# Shaping a minibinder for a Nitrosomonas protein

The target is the Nitrosomonas "protein required for attachment to host cells", or possibly one domain of it.

Target sequence: MTKIWVLTANSGNATLFTADSPTAALTELMNFDNPHARAKQMELSSDRAGRSFDSHGEGRHAMAVEVEPKEQEQIRFAKLIADRLEQGRVENAFERLVVVAAPAFLGLLRANFNTPLSSLLSLEIDKDYTALRPEELRTRLPERL

Starting binder sequence: MEELVEYARALAFPKSFIDEIKAYEGIKRIARENPDFRKLQGVSVSLDTLGKKIFLRPIIEALKENGYDEEAEEFSKVYEELQ

The structures and binding effects here are model predictions, so experiments might show something different.

## Helix 2 and the loop before it

The first round makes the substitution E20F in the binder's helix 2, where glutamate forms a salt bridge with target R84. The variant is expected to be a far weaker binder than the start. It cannot be placed reliably on the target, perhaps because a neutral ring cannot replace the charge pair.

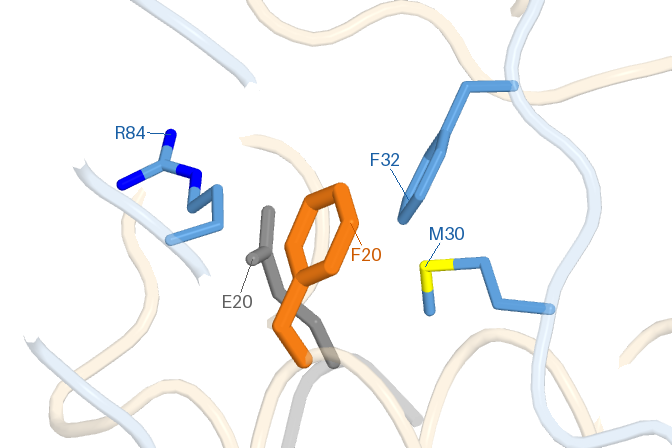
E20F near target M30, F32 and R84, with the old side chain gray, the new one orange and target residues blue. Only one of the repeated predictions is pictured each time, with dashes for its possible hydrogen bonds; the description keeps to bonds found in a majority of the models.

E20L swaps the same salt-bridging glutamate for leucine. Again, a much weaker binder is expected. No dependable bound structure emerges, and two different hydrophobic replacements now suggest that the charge matters.

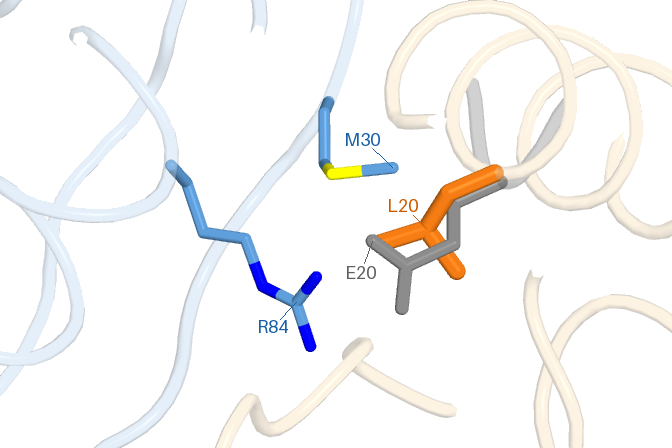
E20L beside target M30 and R84.

A turn along the helix, Y24Q replaces a tyrosine that lies against target L29, M30 and N31 and hydrogen-bonds to E28 and the N31 backbone. This is expected to make a far weaker binder. Its placement is uncertain, but glutamine probably cannot match the ring's broad surface or the hydroxyl's reach.

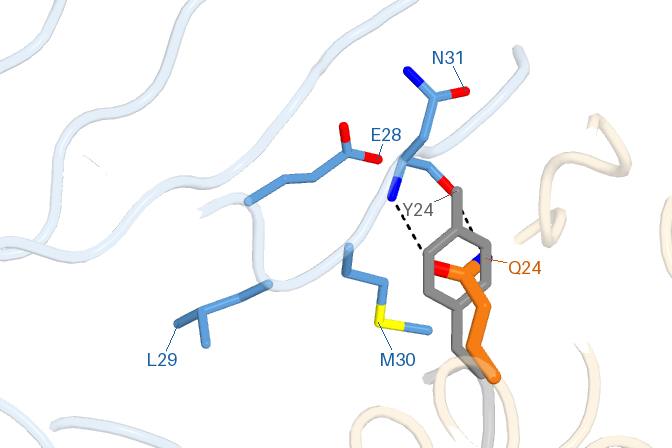
Y24Q with target E28, L29, M30 and N31.

F17D changes a helix 2 phenylalanine nestled among target W5, L16, M30, F32, R84 and Q87. The prediction is a much weaker binder. There is no trustworthy complex to inspect, though putting a charge in this largely hydrophobic pocket is likely to be costly.

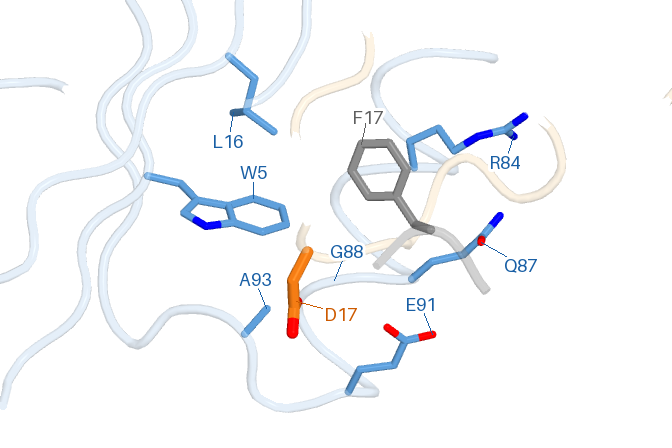
F17D laid onto the earlier design's pose, near target W5, L16, R84 and Q87.

In the neighboring loop, S16N replaces a serine that only grazes target Q87 and E91. Expected binding stays about the same. Asparagine rests against target E91, while elsewhere one hydrogen bond to the target backbone appears and another goes, plausibly an even trade. The start remains the best design so far.

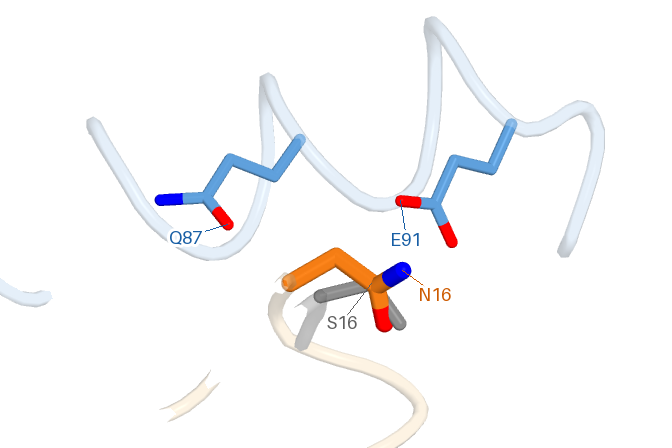
S16N beside target Q87 and E91.

Back in helix 2, E25Q alters a glutamate with no lasting target contact. The result is expected to be a stronger binder and becomes the best design so far. Glutamine touches target L29 and hydrogen-bonds to the backbone of E28 and L29. Its amide can donate hydrogen bonds to backbone carbonyls, which a charged glutamate cannot, and that likely explains the gain.

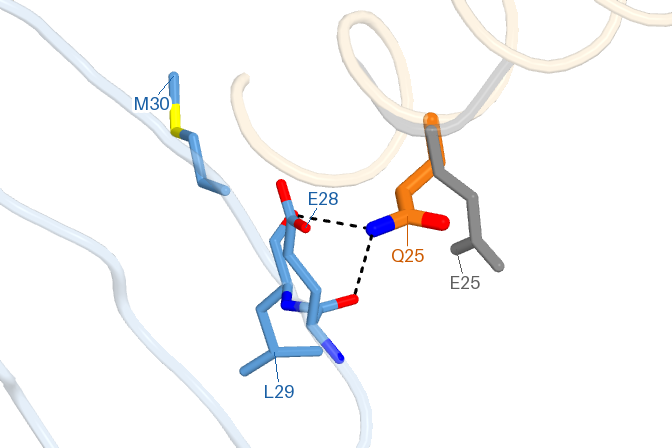
E25Q with target E28, L29 and M30.

## Along the target strand and toward its H36

S44L changes a binder loop serine that hydrogen-bonds to target N31 and touches F32 and D33. Compared with the E25Q design, it is expected to be a weaker binder. Leucine finds no steady partner, the binder shifts, and its V45 loses a backbone hydrogen bond with target D33. A small polar residue may help keep this loop aligned.

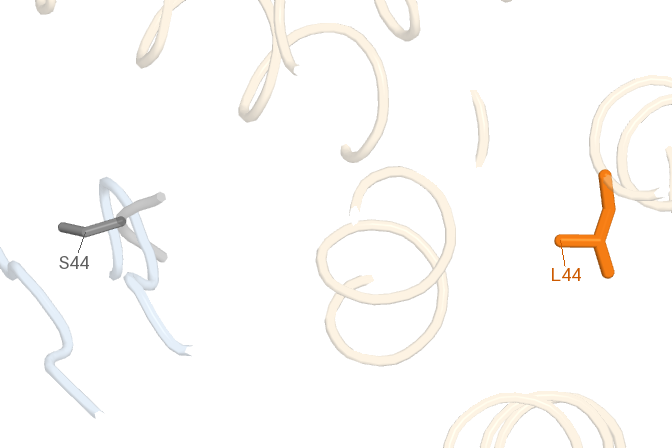
S44L, with the old binder laid onto the new pose.

In the binder's helix 4, L50P replaces a leucine that just brushes target H36. The variant should bind about as well as the best design so far, according to the prediction. Proline makes no persistent contact, and there was probably little to lose.

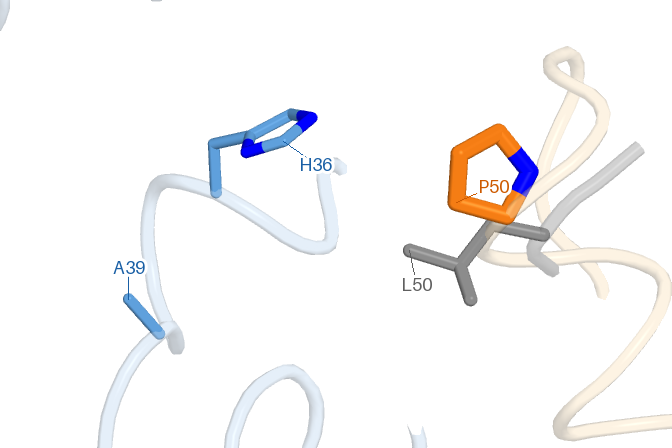
L50P near target H36 and A39.

Q25F exchanges the binder glutamine that bonds to the backbone of target E28 and L29. A far weaker binder is expected, so Q25 stays. The ring lies against both residues but cannot hydrogen-bond to them. With glutamine ahead of both glutamate and phenylalanine, this spot seems to favor a hydrogen-bond donor.

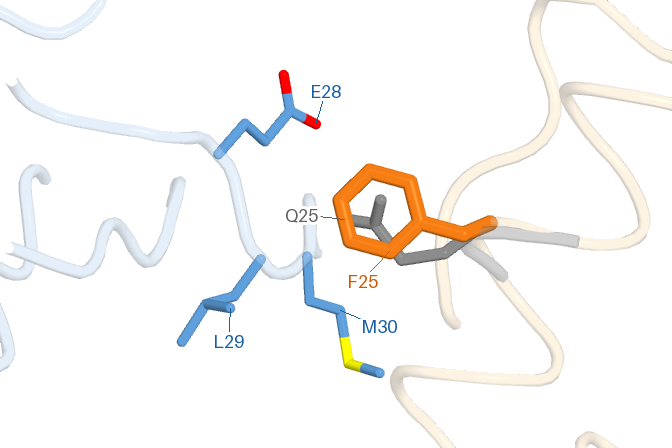
Q25F beside target E28, L29 and M30.

S46G removes the side chain of a binder loop serine that touches target P35 and hydrogen-bonds to the D33 backbone. This variant is expected to be a far stronger binder, and S46G joins E25Q in the best design so far.

Glycine itself only skims target F32 and D33, but other contacts rearrange. Binder S44 switches its hydrogen bond from target N31 to D33, and binder I18 and D48 reach target A93 and L80, respectively. Binder Y24 and Q25 give up some contact with the strand. Glycine's backbone freedom may let the loop settle more comfortably, though the contacts alone do not explain so large a gain.

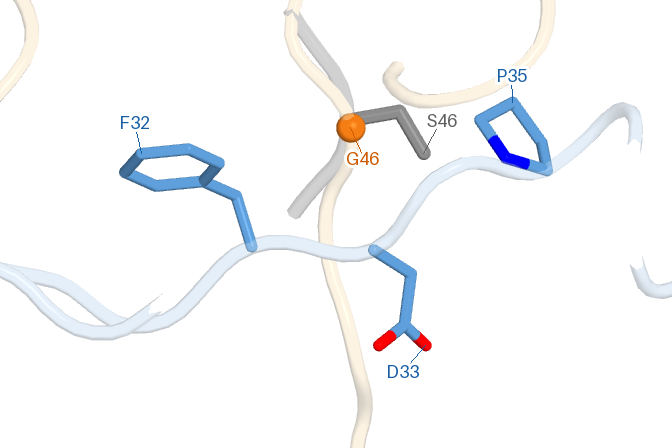
S46G with target F32, D33 and P35.

G51E adds a side chain in helix 4, where glycine makes only glancing contact with target P35. The expectation is a much weaker binder. Yet glutamate touches target P35, hydrogen-bonds to H36 and forms a salt bridge with R76. The cost may lie elsewhere, as binder S16, S44 and D48 lose their respective contacts with target E91, D33 and L80. An attractive new salt bridge has to be weighed against what it displaces.

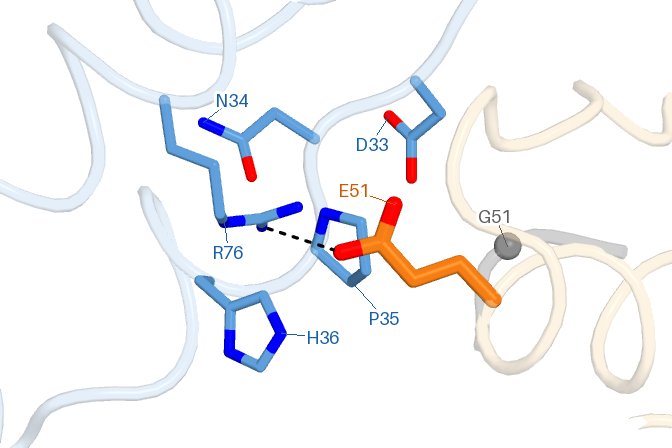
G51E near target D33, P35, H36 and R76.

## Around target W5 and R84

F17L replaces the binder ring that now sits against target W5, L16, R84 and Q87. It is expected to give a weaker binder. Leucine keeps the other packing partners but loses target L16, and its backbone hydrogen bond moves from Q87 to E91. A smaller hydrophobic residue seems to fill the pocket only partly, which would fit a milder setback than aspartate caused earlier.

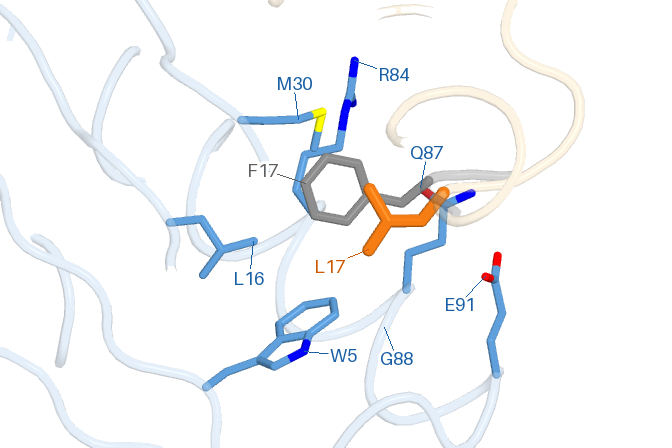
F17L among target W5, L16, R84, Q87 and E91.

L47Q changes a binder loop leucine tucked against target F32, L80, I81 and R84, with its backbone hydrogen-bonded to R84. This round yields what is expected to be a far weaker binder. Of those partners, glutamine keeps only L80, probably because a polar amide is poorly suited to such a greasy patch.

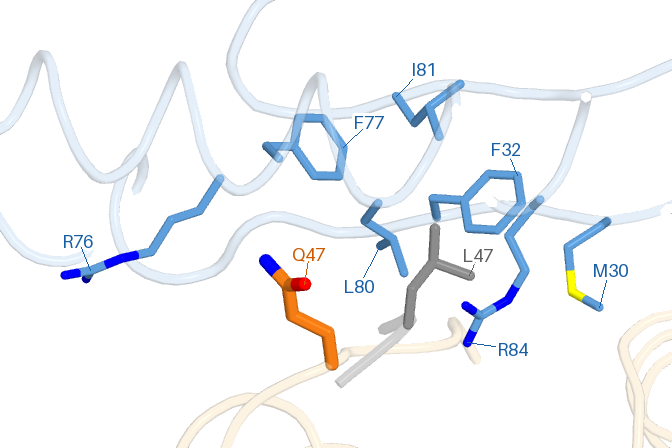
L47Q with target F32, L80, I81 and R84.

E20W puts tryptophan in place of the binder glutamate paired with target R84. A much weaker binder is predicted. The indole lies against target M30 and R84, but the salt bridge is gone. As with phenylalanine and leucine, hydrophobic surface apparently cannot make up for the missing charge.

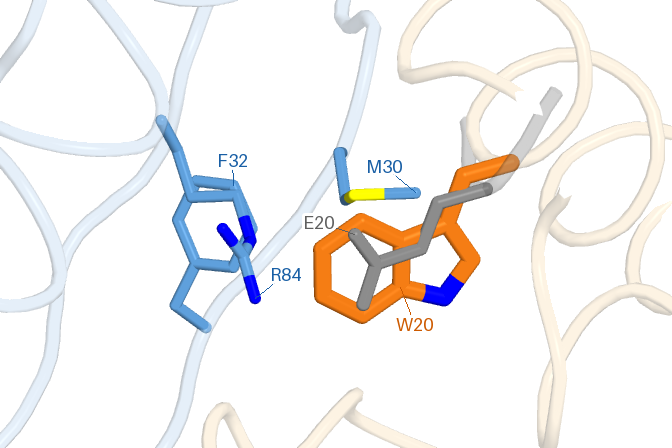
E20W beside target M30, F32 and R84.

## Helix 5 and the loop backbone

F75L alters a phenylalanine in the binder's helix 5 that has no regular contact with the target. The variant is expected to be a stronger binder, and the substitution is carried forward. Leucine makes no steady contact either, although binder Y24 regains its packing against target N31. A subtle adjustment within the binder is possible, but the contacts leave the cause unclear.

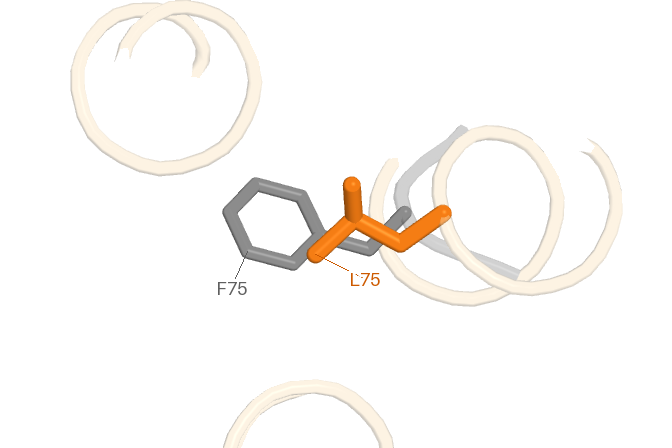
A close-up of F75L in the binder.

V45G trims a binder loop valine that touches target F32 and shares a backbone hydrogen bond with D33. It is expected to be neither a stronger nor a weaker binder, so V45 stays. Glycine loses the packing but pairs its backbone with both target N31 and D33, suggesting that the main chain does much of the work here.

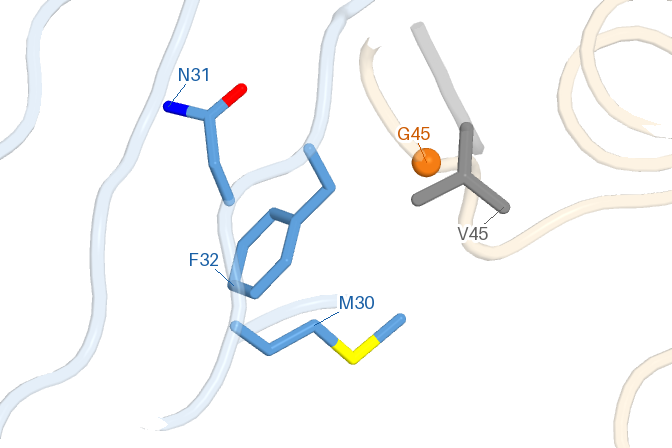
V45G near target M30, N31 and F32.

## The whole interface

The best design overall carries E25Q, S46G and F75L, and is expected to be a far stronger binder than the start.

Final sequence: MEELVEYARALAFPKSFIDEIKAYQGIKRIARENPDFRKLQGVSVGLDTLGKKIFLRPIIEALKENGYDEEAEELSKVYEELQ

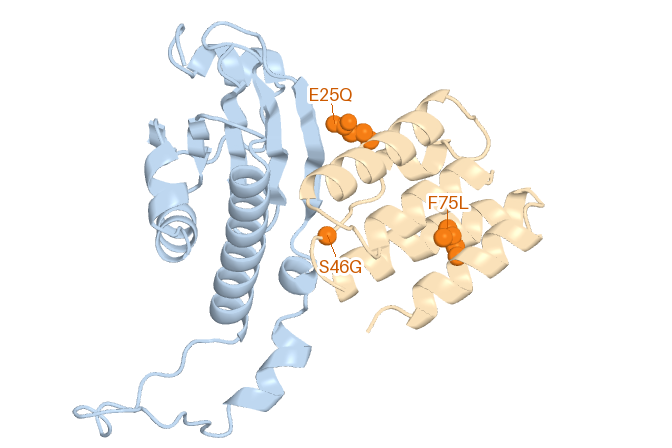
The final complex, with the target pale blue, the binder pale orange and side chains that differ from the start as orange spheres.

The predictions favor two hydrophobic anchors on the binder: phenylalanine at 17 against target W5 and L16, and leucine at 47 against target F32, L80 and I81. Around them, they favor specific polar partners. Binder E20 supplies a negative charge for target R84, while binder Y24 offers a ring and a hydroxyl to the target strand from E28 to N31. Binder Q25 adds an amide for that strand's backbone.

In the binder's loop, the preference is for a small polar residue at 44, backbone pairing at 45 and glycine at 46. Leucine is preferred to phenylalanine at binder position 75, while 16, 45 and 50 tolerate the substitutions tried. The predictions argue against making either anchor polar or shrinking F17, placing hydrophobic side chains at binder positions 20, 25 or 44, trading Y24 for glutamine, and adding glutamate at 51.